# Designing an antibody Fv against a plant U-box domain

The target is the U-box domain of putative U-box domain-containing protein 46 from Arabidopsis thaliana.

Target sequence: EVPKEFICTLSNTIMIEPVIIASGQTYEKRYITEWLKHERTCPKTKQVLSHRLWIPNHLISDLITQWCLVNKYD

Starting Fv, numbered sequentially along each chain: VH: QVQLQQSGAELAKPGASVNLSCKASGYTFTDHSMHWVKQRPGQGLEWIGYIDPDDGETSYNQQFKDKATLTADKSSSTAYMQLSRLTYEDSSVYYCAREHFSLEEPVLYLDVWGTGTTVTVSS VL: DVLMTQIPLSLPVSLGDQASISCRSSQNLQGYGASNFIEWYLQKPGQSPKLLIYKASNRFSGVPDRFSGSGSGTDFTLKISRVEAEDLGVYYCFQSLGRTYTFGSGTKLEIK

Computed backbone of the complex, before any changes:
């Protein structure tokens, strides 16, 4: 069973490129960057974000990669 | 009115390169990724790749990775696809298609298509 | 890469008939909600493709209600309840999960 923290709540898919936004929440990059072109709010918390920048979540990315290899998931 | 205007027909020799353009109007160019699709005469559609004009990010079908190069010019609202080292198999109609992101039900789909550019590779 | 197989390749019909087109994916296209990442496009003769159905079952704006999509996971169906002349052309399913995408082989709907 896939850990819930590996699933993007915006796309409902396992993340390929997890990124952190100003709210501290992690999303699939492709979906959150499209969301932020039109909205200033975090999809989960609904709070207005101080900026629309994102950074890679390397920890979650590494954990997902490791989990998929161990469980032969893809 | 949202429109994608594609460049005119190209006639090229094997081994040459061509640069196809797709000019967008009626919407904010950087808000939507642009996809490119190939269709050989009498054949089906093949997805080539996309470019996000906001940051230049691209993704390619592996079969086209060494064939097609996608770029975008924000100042002219134009997406480009360069096809290199042309062969007879590159003779096709090439479409650009706008990607739409739906906020109410997050999903990505191709909602507006260009009219296509015919490329003919002939000696 | 995800392979999208369409059946049939050609579907001859009479006007007014019901038509059914199948698409099978080599991978599960259902996310961790109810959504399935598959679209249907129609390319009428001499025209660019146009979107009909997104996320397996949602009709795009302006698409008549005689078009319906269904299925989940790996098996999907497009149905036309009463074929009209403007429905003739080639139908393509399209896999939209992840960051690389795939069209099906196409199904030509034509008058027999």
């Amino acid at each position: 069973e896939v850990p819930k923290e590996f699933i993007c709540t915006l796309s409902n898919t396992i993340m390929i490129e997890p990124v952190i936004i100003a709210s501290g929440q992690t999303y699939e990059k492709r979906y959150i960057t499209e969301w932020l072109k039109h909205e200033r709010t975090c999809p989960k918390t609904k709070q207005v974000l101080s900026h629309r920048l994102w950074i890679p979540n390397h920890l979650i990315s590494d954990l997902i990669t490791q989990w998929c290899l161990v469980n032969k998931y893809d | 009115q949202v429109q994608l205007q594609q460049s005119g027909a190209e006639l090229a020799k094997p081994g040459a390169s061509v640069n196809l353009s797709c000019k967008a109007s009626g919407y904010t160019f950087t808000d939507h990724s642009m996809h490119w699709v190939k269709q050989r005469p009498g054949q089906g559609l093949e997805w080539i790749g996309y470019i996000d004009p906001d940051d230049g990010e691209t993704s390619y079908n592996q079969q086209f990775k060494d064939k097609a190069t996608l770029t975008a010019d924000k100042s002219s609202s134009t997406a480009y696809m360069q096809l290199s080292r042309l062969t007879y198999e590159d003779s096709s109609v090439y479409y650009c298609a706008r990607e739409h992101f739906s906020l109410e039900e997050p999903v990505l789909y191709l909602d507006v298509w260009g009219t296509g550019t015919t490329v003919t590779v002939s000696s | 890469d995800v392979l999208m197989t369409q059946i049939p390749l050609s579907l001859p019909v009479s006007l007014g008939d019901q038509a059914s087109i199948s698409c099978r994916s080599s991978q599960n296209l259902q996310g961790y909600g109810a959504s399935n990442f598959i679209e249907w496009y129609l390319q009428k003769p001499g025209q660019s493709p146009k979107l009909l159905i997104y996320k397996a079952s949602n009709r795009f704006s302006g698409v008549p209600d005689r078009f319906s999509g269904s299925g989940s996971g790996t098996d999907f169906t497009l149905k036309i309840s009463r074929v009209e002349a403007e429905d003739l052309g080639v139908y393509y399913c399209f896999q939209s999960l992840g960051r690389t995408y795939t069209f099906g082989s196409g199904t030509k709907l034509e008058i027999k």

Every structure and change in binding described here is a computer prediction, not a measurement.

1. Heavy-chain Leu103, in CDR-H3, rests against the target's Trp35, His38 and Glu39. What does Leu103Phe do? The mutant underperforms the starting design in silico and is set aside. The ring touches target Glu34 instead of Glu39, and heavy-chain Pro106 loses contact with target Leu10. The bulkier side chain may fit this stretch of helix less comfortably.

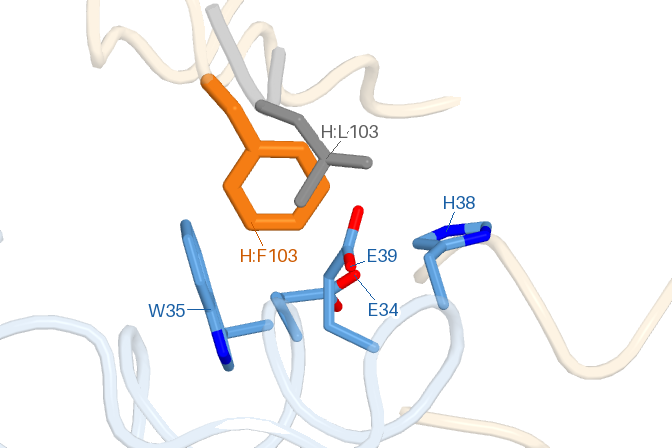
Heavy-chain Leu103Phe beside target Glu34, Trp35, His38 and Glu39, with the old side chain gray, the new one orange and target residues blue. Each close-up shows one of several predicted models, with close polar atoms joined by dashes; some don't hold up in repeat predictions, and the text doesn't count them.

2. Light-chain Phe37, in CDR-L1, lies against target Thr13, while light-chain Tyr101, in CDR-L3, hydrogen-bonds to target Arg30. How do Phe37Lys and Tyr101Ile fare together? They score about level with the starting design, which remains the current lead. The lysine only grazes target Tyr31, the isoleucine finds no lasting partner, and CDR-L1 rearranges its contacts. Gains and losses may cancel.

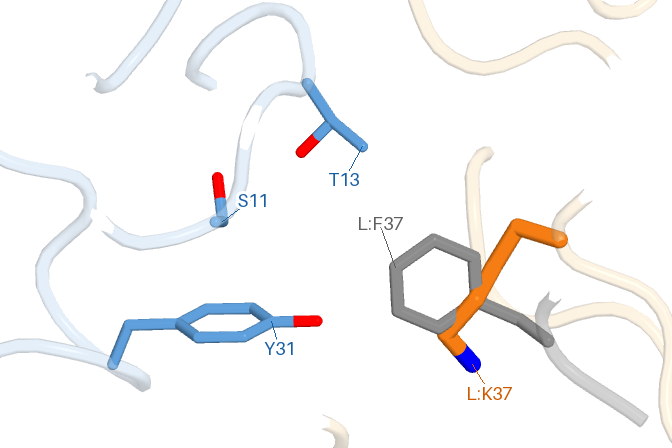
Light-chain Phe37Lys with target Ser11, Thr13 and Tyr31.

3. Heavy-chain Pro106, in CDR-H3, touches target Leu10 and Tyr31, and light-chain Leu97, in CDR-L3, touches target Thr13. What follows from Pro106Phe with Leu97Val? This mutant scores far below the current lead and cannot be placed reliably on the target. A large ring might distort CDR-H3, but either substitution could be responsible.

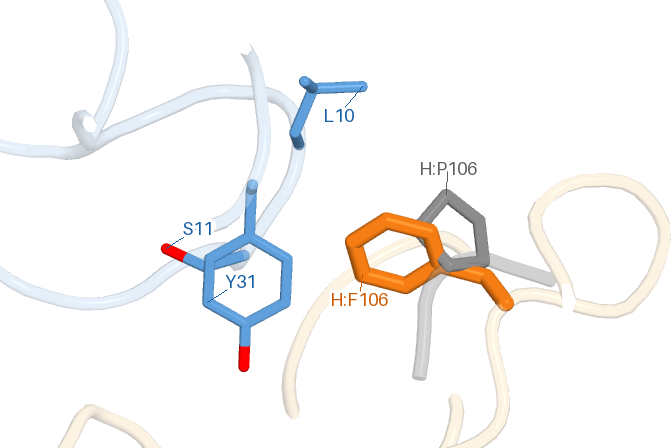
Heavy-chain Pro106Phe with target Leu10, Ser11 and Tyr31.

4. Target Arg30 forms a salt bridge with heavy-chain Glu99, in CDR-H3, as well as its hydrogen bond with light-chain Tyr101. What if heavy-chain Glu99Pro and light-chain Tyr101Lys accompany heavy-chain Pro106Phe? The combination badly underperforms the current lead in silico, again without a dependable binding pose. Removing an acid and adding a positive charge near an arginine is plausibly unfavorable, although Pro106Phe, shared with the previous mutant, is also suspect.

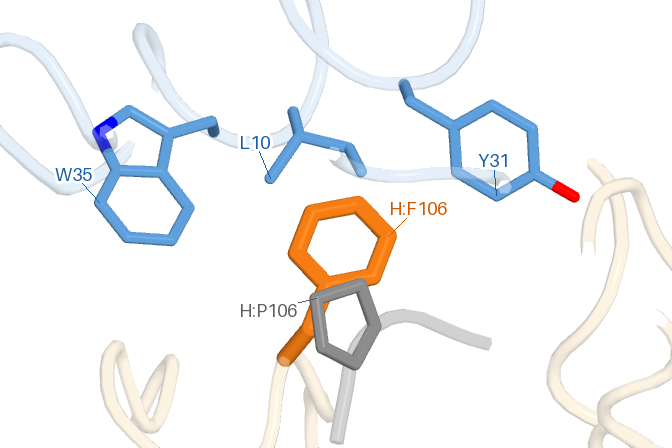
Heavy-chain Pro106Phe with target Leu10, Tyr31 and Trp35.

5. Light-chain Tyr32, in CDR-L1, nestles among target Val2, Ile7, Asn12 and Ile14, hydrogen-bonding to Tyr73 and, backbone to backbone, to Asn12. What is the effect of Tyr32Trp? It scores far below the current lead, and its position on the target becomes uncertain. Since this is the only substitution, the larger indole probably does not fit where the tyrosine sits.

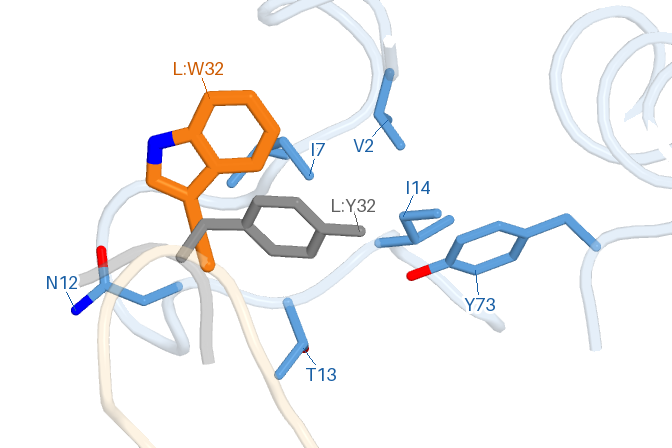
Light-chain Tyr32Trp with target Val2, Ile7, Asn12, Thr13, Ile14 and Tyr73.

6. Heavy-chain Leu108, in CDR-H3, leans on target Arg30 and Tyr31. How does Leu108Phe compare? The mutant outperforms the current lead in silico and replaces it. Phe108 keeps both contacts and reaches target Glu34, though light-chain Leu97 parts from target Thr13. A flat ring likely covers this face of the helix more fully, and aromatic rings generally pair well with arginine and tyrosine.

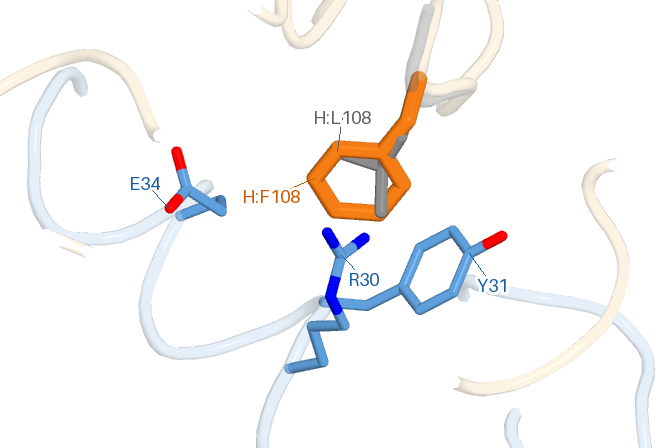
Heavy-chain Leu108Phe with target Arg30, Tyr31 and Glu34.

7. Heavy-chain Phe108 now covers target Arg30, Tyr31 and Glu34. What happens when Phe108Asp puts an acid there? The mutant scores far below the current lead, and no trustworthy pose emerges. Aspartate could in principle pair with Arg30, but it probably gives up too much packing surface and may be repelled by Glu34.

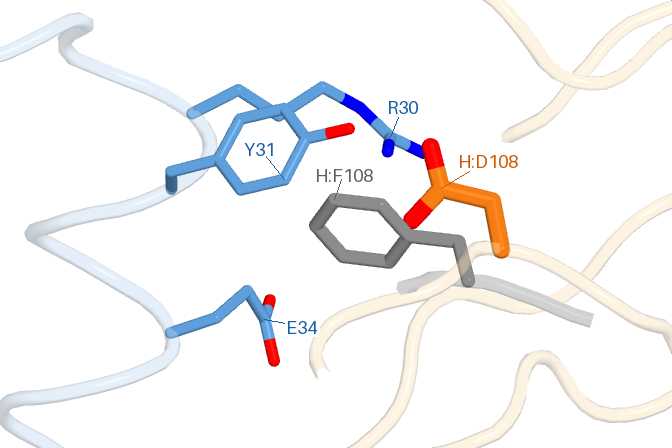
Heavy-chain Phe108Asp, laid onto the earlier design's pose, with target Arg30, Tyr31 and Glu34.

8. Light-chain Gly33, in CDR-L1, just brushes target Asn12, while light-chain Tyr101 and heavy-chain Phe108 both meet target Arg30. What comes of light-chain Gly33Tyr and Tyr101Trp with heavy-chain Phe108Ile? Together they underperform the current lead in silico by a wide margin. Ile108 misses target Glu34, Trp101 makes no hydrogen bond to Arg30, and Tyr33 settles against Asn12 as light-chain Tyr32 loses its packing there and on target Ile14. Any of these losses could contribute.

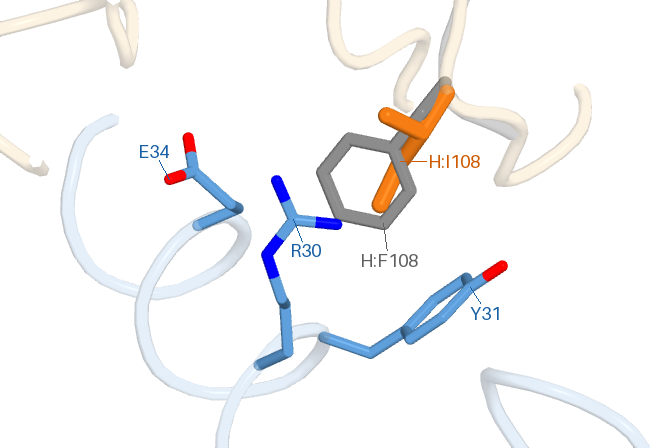
Heavy-chain Phe108Ile with target Arg30, Tyr31 and Glu34.

9. Heavy-chain Ser102, in CDR-H3, has no consistent target contact. In CDR-L1, light-chain Gly31 skims target Asn12 and Thr13, and light-chain Phe37 rests on Thr13. What do Ser102Asp, Gly31Thr and Phe37Lys do together? The mutant scores above the current lead, and all three substitutions carry forward. Thr31 sits against Asn12 and Thr13, Lys37 hydrogen-bonds to target Tyr31, and Asp102 has no regular partner. Heavy-chain Pro106 loses its contact with target Tyr31. The new light-chain contacts plausibly suit this polar patch, but no single substitution can be credited.

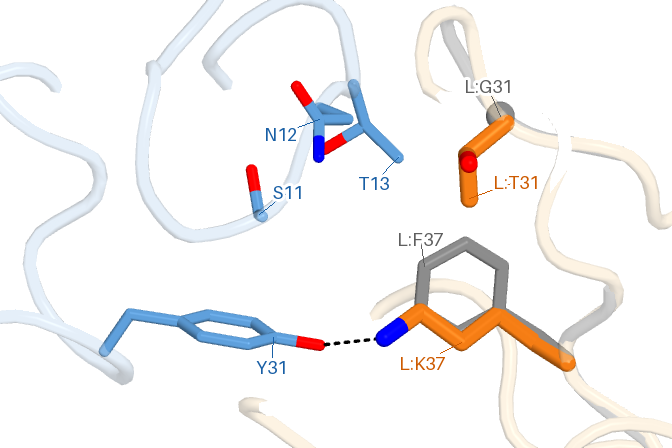
Light-chain Phe37Lys and Gly31Thr with target Ser11, Asn12, Thr13 and Tyr31.

10. Heavy-chain Phe108 still spans target Arg30, Tyr31 and Glu34. How does Phe108Asp behave in this new background? It scores far below the current lead. The aspartate holds no stable contact, and neighboring CDR-H3 residues shift, with heavy-chain Phe101 leaving target Tyr31 and touching His38. This suggests that the ring at 108 helps seat the whole loop.

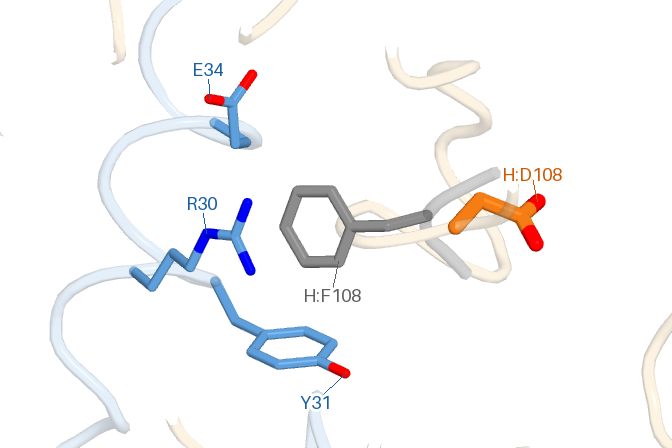
Heavy-chain Phe108Asp with target Arg30, Tyr31 and Glu34.

11. Light-chain Ala34, in CDR-L1, makes no persistent contact with the target. Does Ala34Gly matter? The mutant roughly ties with the current lead and is not kept. Glycine has no partner either, so the lost methyl group appears to contribute little.

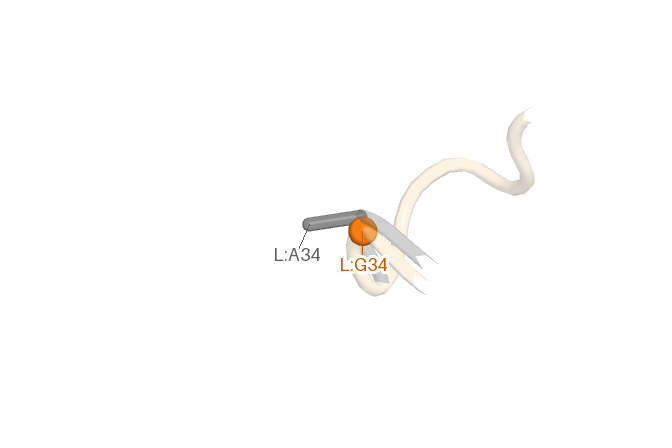
Light-chain Ala34Gly, with no target residue near enough to draw.

12. Heavy-chain Leu103 lies along target Trp35, His38 and Glu39. What happens when Leu103Gly removes its side chain? Predicted binding is essentially unchanged, and the current lead stays. Glycine only grazes Trp35, while heavy-chain Pro106 trades target Leu10 for Tyr31. The leucine's contacts seem dispensable, a reminder that touching the target does not make a residue essential.

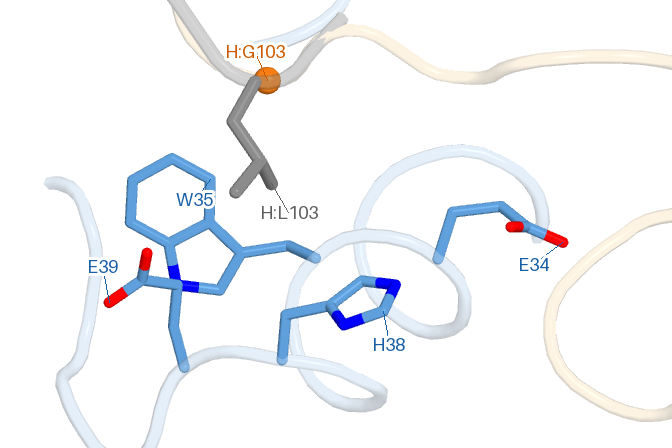
Heavy-chain Leu103Gly with target Glu34, Trp35, His38 and Glu39.

13. Light-chain Tyr32 and Tyr101 hydrogen-bond to target Tyr73 and Arg30, respectively. What if Tyr32Phe and Tyr101Phe remove both hydroxyls? The mutant scores on a par with the current lead and is not adopted. Both bonds disappear, as does the backbone bond to target Asn12. Phe32 fits against target Val2, Ile7, Thr13 and Ile14, while Phe101 scarcely reaches Arg30. Taken with Tyr32Trp, this suggests that ring size matters more than the hydroxyl at position 32.

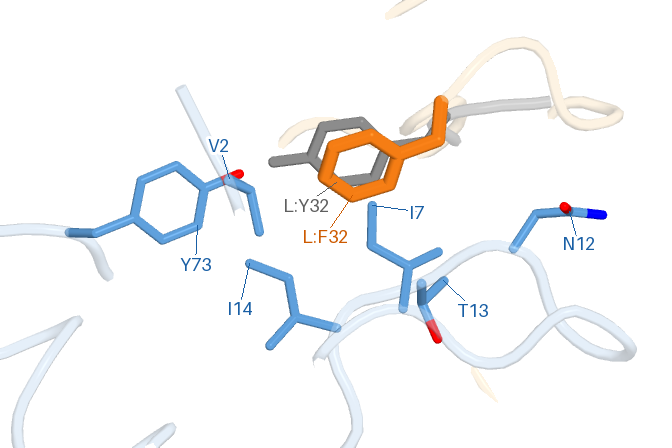
Light-chain Tyr32Phe with target Val2, Ile7, Asn12, Thr13, Ile14 and Tyr73.

14. Heavy-chain Pro106 touches target Leu10, whereas light-chain Ser96, in CDR-L3, has no settled partner. How do Pro106Leu and Ser96Glu fare? The pair outperforms the current lead in silico, and both substitutions are kept. Leu106 spans target Leu10 and Trp35, while Glu96 forms a salt bridge with target Arg30 and a hydrogen bond with Tyr31. CDR-L1 also adjusts: light-chain Lys37 bonds to the backbone of target Ser11, and light-chain Thr31 moves from target Asn12 and Thr13 to Tyr73. Added hydrophobic contact and charge pairing may both help, but their shares cannot be separated.

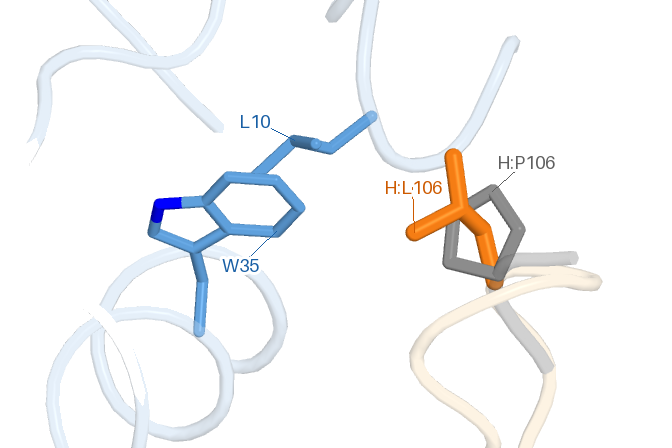
Heavy-chain Pro106Leu with target Leu10 and Trp35.

15. Heavy-chain Phe108 sits on target Arg30, Tyr31 and Glu34. What does the extra hydroxyl of Phe108Tyr do? The mutant scores far below the current lead. The antibody is modelled in a different pose, with Tyr108 against target Trp35 and Pro43 and hydrogen-bonded to the Pro43 backbone. The original site may lack room or a partner for the hydroxyl.

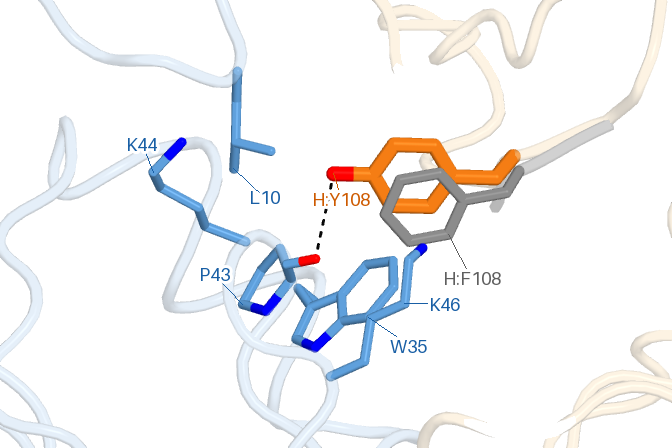
Heavy-chain Phe108Tyr, with the old binder laid onto the new pose, beside target Leu10, Trp35, Pro43, Lys44 and Lys46.

The best design overall is mutant 14, which scores far above the start and has a confidently predicted interface. It carries heavy-chain Ser102Asp, Pro106Leu and Leu108Phe, and light-chain Gly31Thr, Phe37Lys and Ser96Glu.

Final sequence: VH: QVQLQQSGAELAKPGASVNLSCKASGYTFTDHSMHWVKQRPGQGLEWIGYIDPDDGETSYNQQFKDKATLTADKSSSTAYMQLSRLTYEDSSVYYCAREHFDLEELVFYLDVWGTGTTVTVSS VL: DVLMTQIPLSLPVSLGDQASISCRSSQNLQTYGASNKIEWYLQKPGQSPKLLIYKASNRFSGVPDRFSGSGSGTDFTLKISRVEAEDLGVYYCFQELGRTYTFGSGTKLEIK

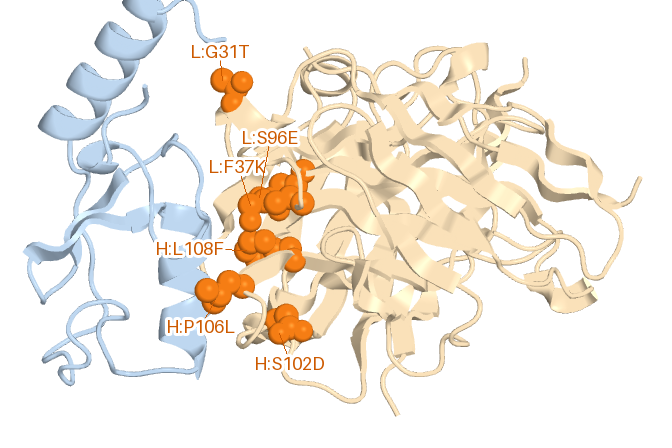
The final complex, with the target pale blue, the binder pale orange and side chains that differ from the start shown as orange spheres.

The predictions favor a binder built around target Arg30 and Tyr31. The clearest preference is for phenylalanine at heavy-chain 108, covering both residues and Glu34. Around it, heavy-chain Glu99 and light-chain Glu96 pair with Arg30, heavy-chain Tyr50 and light-chain Tyr101 hydrogen-bond to it, and light-chain Lys37 and Glu96 hydrogen-bond to Tyr31. Heavy-chain Phe101 adds aromatic packing, and heavy-chain Leu106 covers the hydrophobic pair of target Leu10 and Trp35. Farther out, heavy-chain Asp52 and Glu57 and light-chain Arg99 complement the charges of target Lys37, Lys29 and Glu17, respectively. Apart from Leu108Phe, the retained substitutions are supported only in groups.

The predictions disfavor aspartate or tyrosine at heavy-chain 108, phenylalanine at heavy-chain 103, and tryptophan at light-chain 32, where a single ring suffices. Phenylalanine at heavy-chain 106 also deserves caution, though it appears only in combinations. Trimming heavy-chain Leu103 or light-chain Ala34, or removing the hydroxyls of light-chain Tyr32 and Tyr101, makes little difference to predicted binding.